Researcher: What surface does the binder cover on this J domain-containing protein from Halobacteria?

Target: MTRLDWPDGFERTASEARSPNRSYDVSLAKAFDDLERELVRLDVDDYRYSFDAEQRQRDGRPYSRASPDDPGFVLRWTMEGDQYAVACDAYSRLRDNVRTVYHYVSEKRMMGSRPVKTGGSEFANARLPPGDEDAVDGTVVAHSRPPHEVLGVDADAPENVVKAAYRALTKEHHPDHGGSNEKQAELNAAREAMLDE

Starting minibinder: MLSIFDFEKPLGEKGKKKLIKFLKKKSKGDFSEEFLEEMEKNLEEILKKASKNGFLIVKKLAYKMKMSEETEEIFLDLFEAYINR

Computed backbone of the complex, before any changes:
């Protein structure tokens, strides 16, 4: 049984395609120090690491000698009411996969600090659908999350609020913002559920 | 000598103030008064969280107050000893 909680729908890298990243020169501990500093800078509300080794209670990191056969790493966090996930299993060493996630988070944070205008968050591609839990594996998502959380409204929101949220979200998921047919179907199902009598 | 293990769990309001004074004394004055005030204001929330999330709140306060990494680590080590007793 693996301790690695890989996000539903994320692909896995075949183990034979992995090699170390020899350009990175950080210990496992340093890789987590730097990543944690980025989470502090982002002012995240909560975070969770996932990997196939035992976790320390203080900070959720692996013990320093961890070297799991499955080197996959997942970072999950919450920020401003949204949930996010980023994962890496491209390299054969856990520390390289953690370092890759660090670079992604750091670069996106720094991009977000620029005074440019865009249609959405720099972390939009990492955003998970709203809900009480993560999406279930391989399931059509229309039935796995509460409709009001899919739309980002109160469970007893009035009809006009539901319609407004739906309109805003369907515009946000335009192709140039990472939209998909699966996401549009999820939004449609949530609207119908909340407007159904 | 007063030890971190002498503090009750859960802390009452008097115990919270006593814990903050103890941590200040153990730091040999390295913690700013502003940091200690914010710690006291947030202590109930910090202690209610799972240990990881309580440490996260402390780290965010240390970042806002521009504490050195060395001073932050002293505080986190003492706080960890309290939580894990």
């Amino acid at each position: 049984m693996t301790r690695l909680d890989w996000p539903d729908g994320f692909e896995r890298t075949a183990s034979e395609a992995r090699s170390p990243n020899r350009s990175y020169d950080v210990s496992l501990a340093k890789a987590f120090d730097d990543l944690e500093r980025e989470l502090v800078r982002l002012d995240v509300d909560d975070y969770r690491y996932s990997f196939d080794a035992e976790q320390r209670q203080r900070d959720g990191r692996p013990y320093s000698r961890a070297s799991p056969d499955d080197p996959g790493f997942v970072l999950r966090w919450t920020m401003e009411g949204d949930q996010y996930a980023v994962a890496c299993d491209a390299y054969s060493r856990l520390r390289d996969n953690v370092r890759t996630v660090y670079h992604y988070v750091s670069e996106k944070r720094m991009m977000g600090s620029r005074p440019v205008k865009t249609g959405g968050s720099e972390f939009a591609n990492a955003r998970l659908p709203p809900g009480d839990e993560d999406a279930v594996d391989g399931t059509v998502v229309a039935h796995s999350r509460p409709p009001h959380e899919v739309l980002g409204v109160d469970a007893d929101a009035p009809e006009n609020v539901v319609k407004a949220a739906y309109r805003a979200l369907t515009k946000e998921h335009h192709p140039d913002h990472g939209g998909s047919n699966e996401k549009q179907a999820e939004l449609n199902a949530a609207r119908e559920a909340m407007l159904d009598e | 000598m007063l030890s971190i293990f002498d503090f009750e769990k859960p802390l009452g309001e008097k115990g919270k103030k006593k814990l903050i004074k103890f941590l200040k004394k153990k730091s040999k004055g390295d913690f700013s008064e502003e940091f200690l005030e914010e710690m006291e204001k947030n202590l109930e929330e910090i202690l209610k969280k799972a240990s990881k999330n309580g440490f996260l709140i402390v780290k965010k306060l240390a970042y806002k107050m521009k504490m050195s990494e060395e001073t932050e680590e002293i505080f986190l080590d003492l706080f960890e000893a309290y939580i894990n007793r």

Modeller: It lies across a target helix bearing Glu36, Arg37, Val40 and Arg41, the adjoining stretch from Asp43 to Tyr47, and a loop carrying Arg58 and Asp59. The patch is rich in charges, with a little nonpolar surface between them. All structures and binding effects here are computed, not measured.

Researcher: Round 1 is Y63Q+L76E. Binder Tyr63, in helix 3, rests on target Val40 and Arg41, and Leu76, in helix 4, on target Arg58. Keep, cut or indifferent?

Modeller: Cut; predicted binding worsens sharply, and the variant has no reliable placement. Both edits trade a packing surface for a polar group. Glutamate might seem to suit arginine, but the arginine's carbon stem may need nonpolar company.

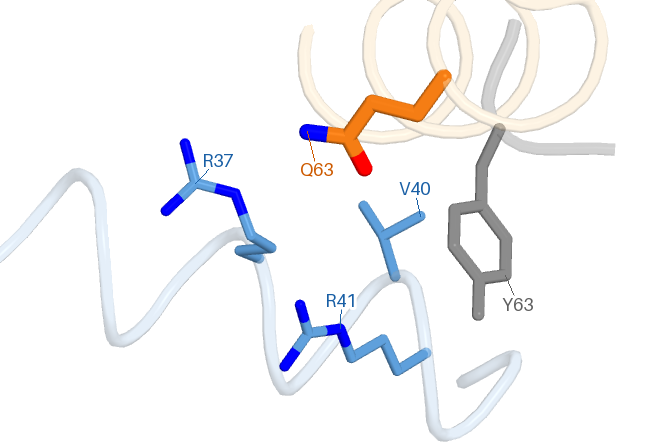
Y63Q overlaid on the parent's pose, with the old side chain gray, the new one orange, and target Arg37, Val40 and Arg41 blue. These views use one predicted model apiece and draw its polar contacts as dashes; only those that persist from model to model count as bonds in the text.

Researcher: In K60N+L76E, that leucine changes along with binder Lys60, which lies on target Val40, pairs with Asp43 and hydrogen-bonds to the Val44 backbone. Gain or loss?

Modeller: A large predicted loss, again without a settled pose. Asparagine lacks lysine's reach and charge, though L76E is common to both rounds and could account for either result.

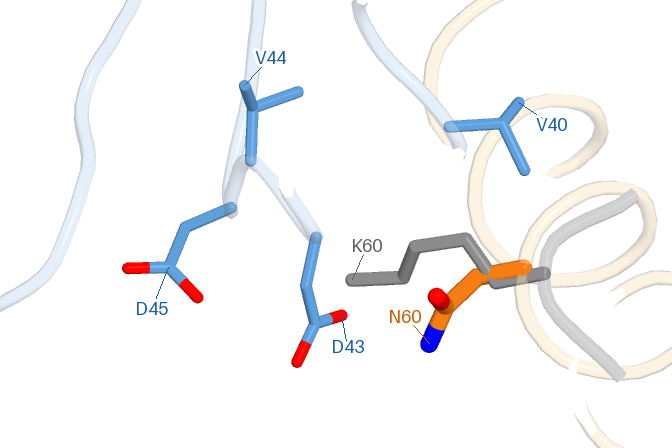
K60N overlaid on the parent's pose, with target Val40, Asp43, Val44 and Asp45.

Researcher: Binder Phe55 and Glu80 both lean on target Arg58, and Glu80 also forms a salt bridge with it. How does F55N+E80D alter recognition?

Modeller: Recognition is predicted to worsen, though less severely than in the earlier rounds. The pose is uncertain. Aspartate keeps the charge on a shorter arm and asparagine removes the ring, so both may leave the arginine less well enclosed.

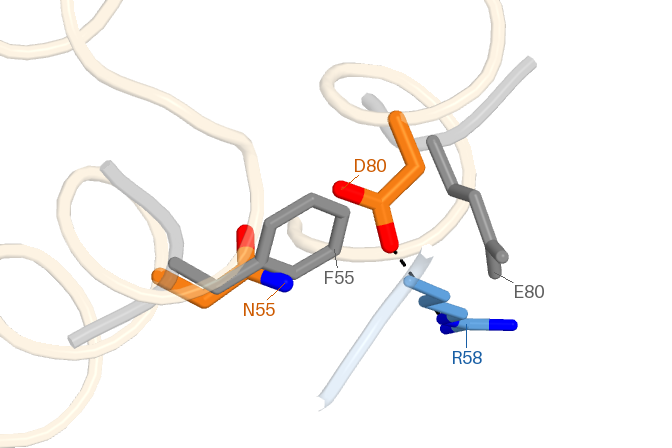
F55N and E80D beside target Arg58.

Researcher: Binder Asp77, like Glu80, forms a salt bridge from helix 4 to target Arg58. Is complex formation favoured or disfavoured by D77Y+E80Y?

Modeller: Strongly disfavoured in the prediction, with no dependable pose. Tyrosine can stack on arginine, but here the rings probably cannot make up for the lost negative charge.

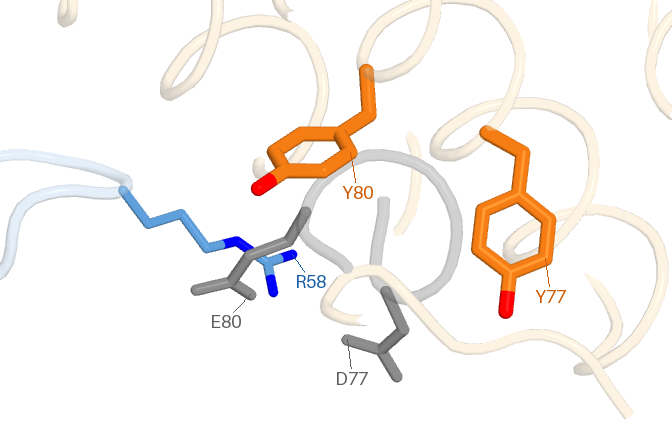
D77Y and E80Y overlaid on the parent's pose, with target Arg58.

Researcher: S51P+K52N changes the loop before helix 3. Binder Ser51 only grazes target Gln57 and Arg58. Lys52 pairs with target Asp46, bonds to the Tyr47 backbone, and rests on Tyr47 and Asp59. Does the variant match, exceed or fall short of the parent?

Modeller: It far exceeds the parent's predicted binding and becomes the new parent. Pro51 packs against target Asp46, and Asn52 hydrogen-bonds to target Arg48. The binder shifts, and its N-terminal Ser3 and Ile4 now bond to the backbone of target Gln57. Binder Phe55 leaves target Arg58, and the salt bridges from binder Lys59 and Glu69 to target Glu36 and Arg37 disappear. Proline may stiffen the loop while losing the lysine permits a new seating, but their shares are unresolved.

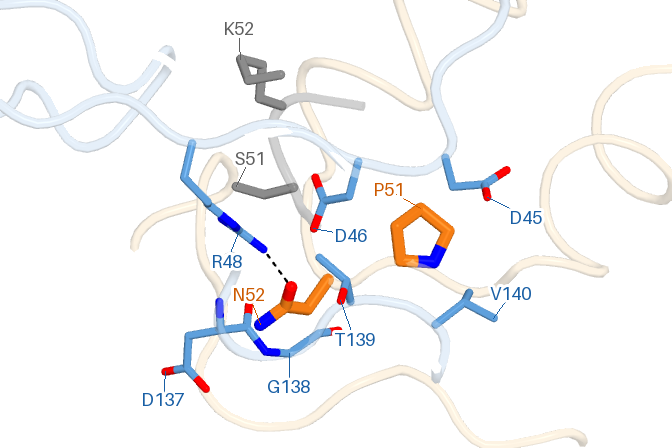
S51P and K52N, with the old binder overlaid on the new pose, near target Asp45, Asp46, Arg48 and Thr139.

Researcher: P51E+K59R replaces that proline on target Asp46, plus binder Lys59, now only brushing target Glu36 and Val40. What is your call?

Modeller: Cut; predicted binding drops steeply and no convincing pose emerges. Glutamate would loosen the loop and bring negative charge near target Asp46. K59R looks milder, but is not tested alone.

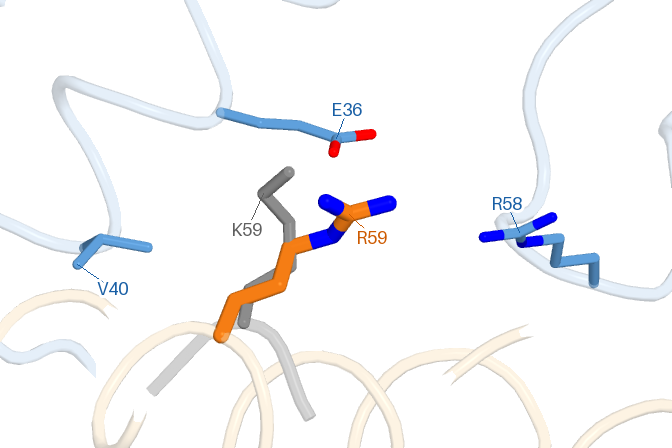
K59R near target Glu36, Val40 and Arg58.

Researcher: Binder Ala50 has no consistent target contact, while Phe55 now lies against target Glu36 and Asp59. Would A50L+F55M be a gain or a loss?

Modeller: A heavy predicted loss. Neither new side chain holds a steady contact. The binder moves, bringing its Pro51 onto target Arg58 but losing the N-terminal bonds to target Gln57. A flexible methionine may brace the pose less well than a flat ring, or leucine may disturb the loop.

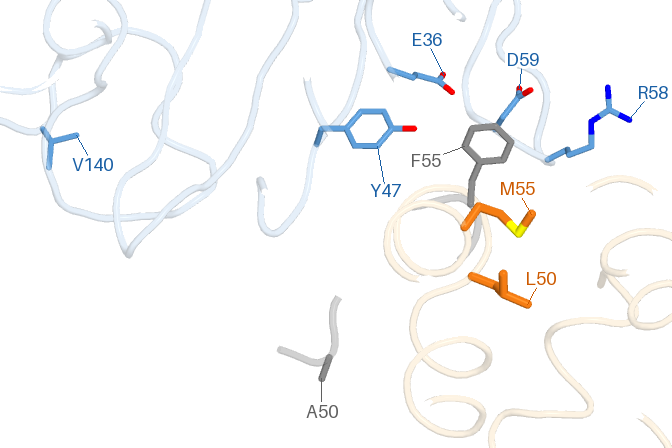
A50L and F55M, with target Glu36, Tyr47, Arg58 and Asp59.

Researcher: Binder Asn53 hydrogen-bonds to target Asp46 and the Tyr47 backbone, while Lys59 has only its glancing contacts. What does N53A+K59A do to recognition?

Modeller: Predicted recognition worsens greatly, leaving no trustworthy pose. An alanine side chain cannot hydrogen-bond, which makes position 53 the likelier cause, though the lysine's charge could help at a distance.

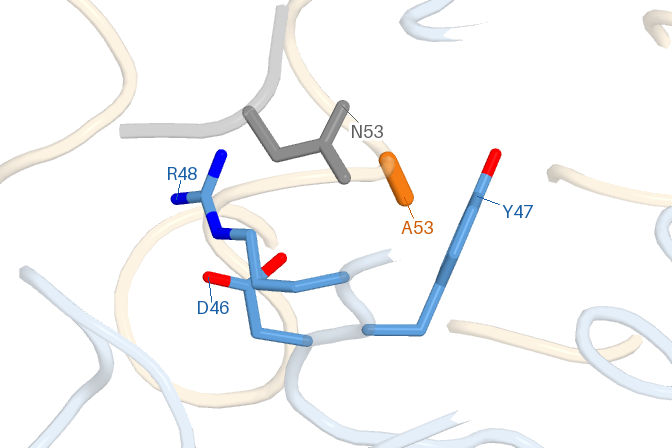
N53A overlaid on the parent's pose, with target Asp46, Tyr47 and Arg48.

Researcher: N52K+F55Y swaps binder Asn52, bonded to target Arg48, and Phe55, lying on target Glu36 and Asp59. Is the complex favoured or disfavoured?

Modeller: Strongly disfavoured, by prediction. Lys52 recovers its original contacts with target Asp46, Tyr47 and Asp59, and Tyr55 settles on target Arg58. The old salt bridges to target Glu36 and Arg37 return, and the N-terminus releases target Gln57. This resembles the starting arrangement despite Pro51, hinting that Lys52 steers the binder there, although the tyrosine may contribute. More salt bridges need not mean a better design.

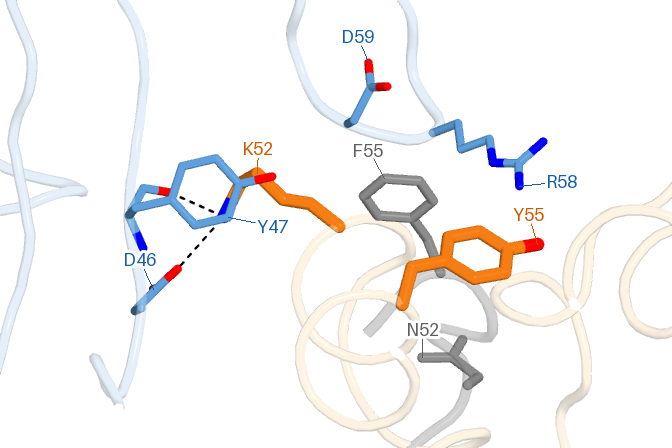
N52K and F55Y, with the old binder overlaid on the new pose, near target Asp46, Tyr47, Arg58 and Asp59.

Researcher: Binder Phe5 nestles among target Tyr47, Arg48, Tyr49, Asp59 and Gly60, with backbone bonds to Arg48 and Gln57. Pro51 sits on target Asp46. How does F5Y+P51Y compare with the parent?

Modeller: Its predicted binding falls far short, and its placement is unresolved. The pocket may have no room for an added hydroxyl, or the loop may again miss its proline.

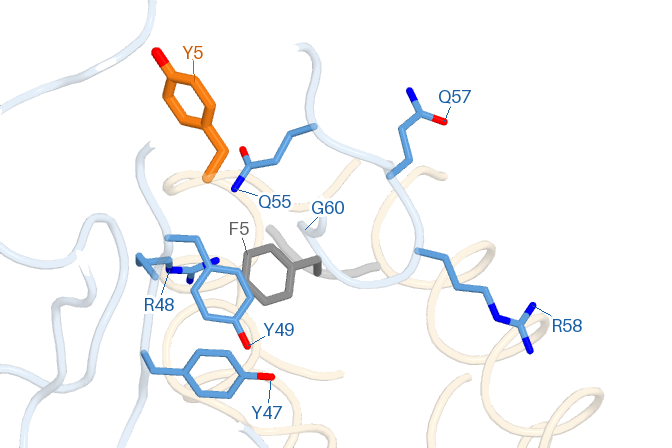
F5Y overlaid on the parent's pose, with target Tyr47, Arg48, Tyr49, Gln57 and Gly60.

Researcher: N53R+F55H alters binder Asn53, bonded to target Asp46 and Tyr47, and Phe55, against target Glu36 and Asp59. Keep or cut?

Modeller: Cut; modelled binding is much weaker. Arg53 forms a salt bridge with target Asp46 but sits near the like-charged target Arg48, and His55 makes only faint contact. Binder Ile4 loses its bond to target Gln57, and Phe5 leaves target Tyr47. Repulsion and poorer packing plausibly outweigh the new ion pair.

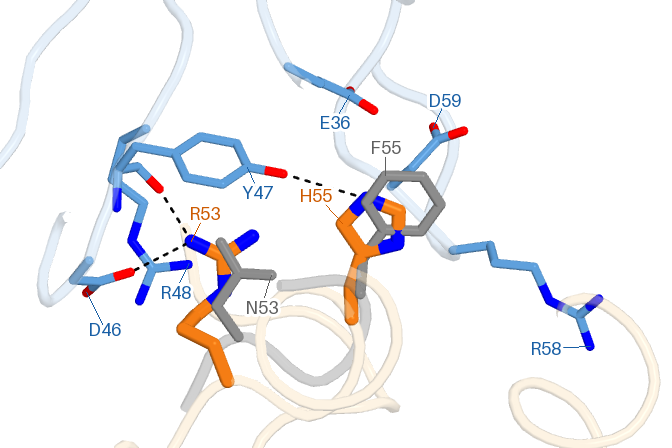
N53R and F55H, with target Glu36, Asp46, Tyr47, Arg48, Arg58 and Asp59.

Researcher: F5K+L56F changes binder Phe5 in its pocket and Leu56, which covers target Asp46 and Tyr47. Gain or loss?

Modeller: A large loss in predicted binding. Phe56 spreads further, reaching target Leu39, Val40 and Val44, but Lys5 finds no stable partner. The pose shifts, and binder Ser3 and Asp6 come away from target Gln57 and Arg48. The wider packing apparently cannot pay for an emptied pocket, and may itself displace the binder.

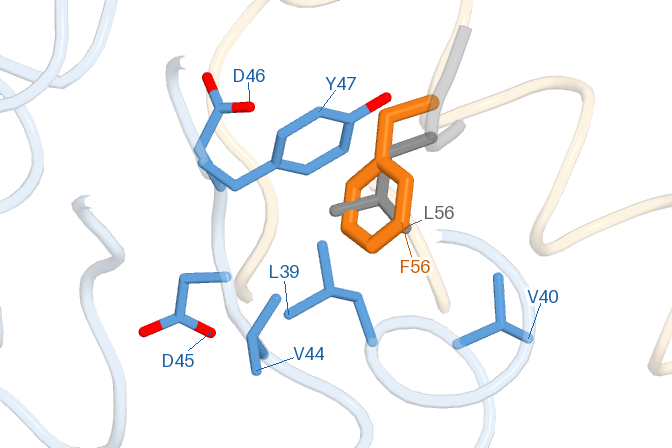
L56F, with the old binder overlaid on the new pose, near target Leu39, Val40, Val44, Asp46 and Tyr47.

Researcher: Binder Met1 just brushes target Gln57. Ile4 bonds to that residue backbone to backbone and rests on target Arg58. How does M1T+I4M affect recognition?

Modeller: Predicted recognition improves, and this becomes the parent. Thr1 and Met4 keep the same contacts, while binder Lys49 loses a salt bridge to target Asp43, and Asn53 its bond to the target Tyr47 backbone. The contacts do not explain the gain. Unbranched methionine might fit the arginine more comfortably, but that is conjecture.

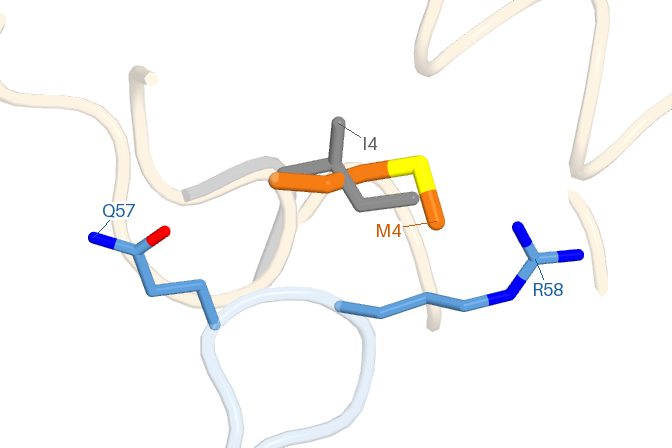
I4M, with the old binder overlaid on the new pose, beside target Gln57 and Arg58.

Researcher: Binder Phe5 still fills its pocket and bonds to the target Gln57 backbone, and Leu56 still covers target Asp46 and Tyr47. Does F5P+L56E favour or disfavour the complex?

Modeller: It is predicted to disfavour it strongly, with no credible pose. Proline lacks both the aromatic ring and a backbone NH, while glutamate would put negative charge beside target Asp46. Either could be enough.

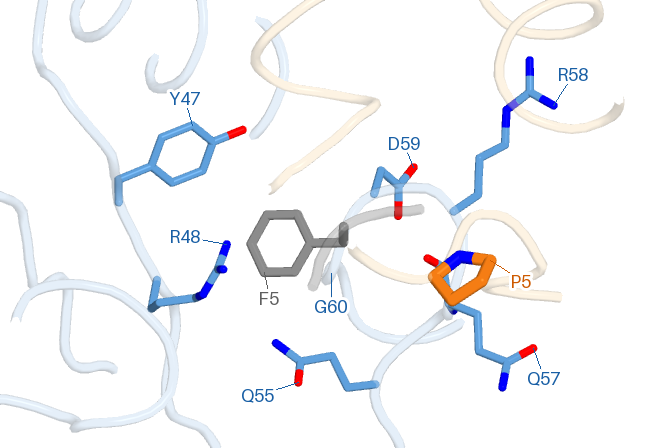
F5P overlaid on the parent's pose, with target Tyr47, Arg48, Gln57, Asp59 and Gly60.

Researcher: F55H+E73W replaces binder Phe55, on target Glu36 and Asp59, and Glu73, paired with target Arg58. Does it match, exceed or fall short of the parent?

Modeller: It falls far short in predicted binding. His55 packs only on target Asp59, and Trp73 lies on target Arg58 without the salt bridge. The binder shifts, pulling its Phe5 off target Tyr47 and Arg48. As in round 4, a ring seems a poor substitute for an acid here, though His55 could also be responsible.

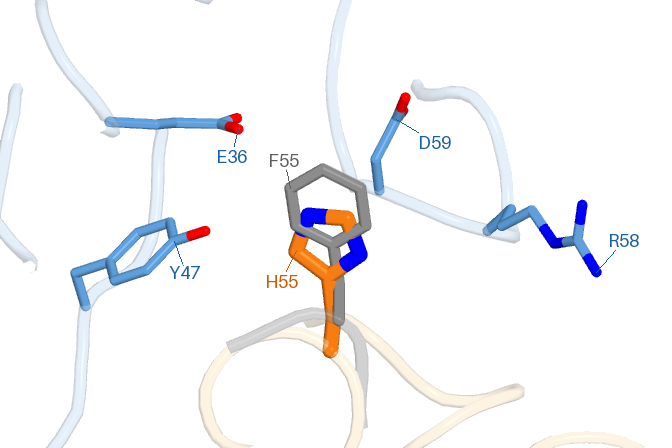
F55H with target Glu36, Tyr47, Arg58 and Asp59.

Researcher: Binder Asp6 packs and pairs with target Arg48, while Lys60 pairs with target Asp43 and bonds to the Val44 backbone. Your call on D6Y+K60N?

Modeller: Cut; predicted binding worsens greatly. Tyr6 packs on and hydrogen-bonds to target Asp46 instead, and Asn60 scarcely reaches target Val40. The pose moves, and binder Phe5 again slips off target Tyr47 and Arg48. Losing these charge pairs probably unseats the binder, even though its Lys49 picks up target Asp43.

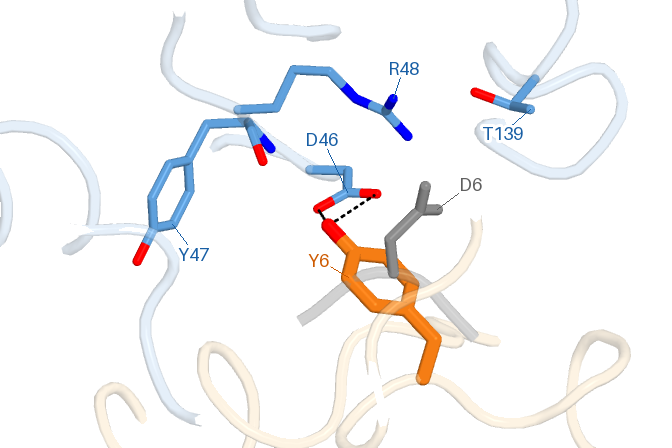
D6Y with target Asp46, Tyr47, Arg48 and Thr139.

Researcher: Which design comes out best overall?

Modeller: The round 13 design, carrying M1T+I4M+S51P+K52N. It has a confidently modelled interface and far better predicted binding than the start.

Final sequence: TLSMFDFEKPLGEKGKKKLIKFLKKKSKGDFSEEFLEEMEKNLEEILKKAPNNGFLIVKKLAYKMKMSEETEEIFLDLFEAYINR

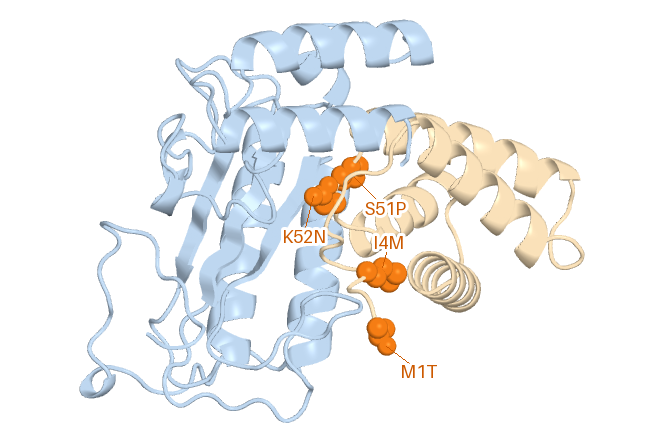
The final complex, with the target pale blue, the binder pale orange, and side chains that differ from the start as orange spheres.

Researcher: So what does this target want from a binder?

Modeller: The predictions favour an N-terminal segment that bonds to the target Gln57 backbone, with binder Met4 on target Arg58, Phe5 in the pocket by target Tyr47 and Tyr49, and Asp6 paired with target Arg48. They also favour a binder loop of proline and small polar residues: Pro51, Asn52, which in this design bonds to target His143, and Asn53, bonded to target Asp46.

On helix 3, they favour nonpolar or aromatic packing from binder Phe55, Leu56 and Tyr63, and the long, positive Lys60 reaching target Asp43. On helix 4, they favour the acids Glu73, Asp77 and Glu80 around target Arg58. Binder Lys9, Lys14 and Lys49 also pair with target Glu192, Glu159 and Asp45, though no edit probes them.

The predictions argue against rings in place of those acids, new acids at binder positions 51, 56 or 76, long positive side chains at 52 or 53, and replacing Phe5 or Phe55. Since every edit comes paired with another, these preferences are inferences. The recurring pattern is that a new local contact does not make up for loosening the N-terminal segment's hold.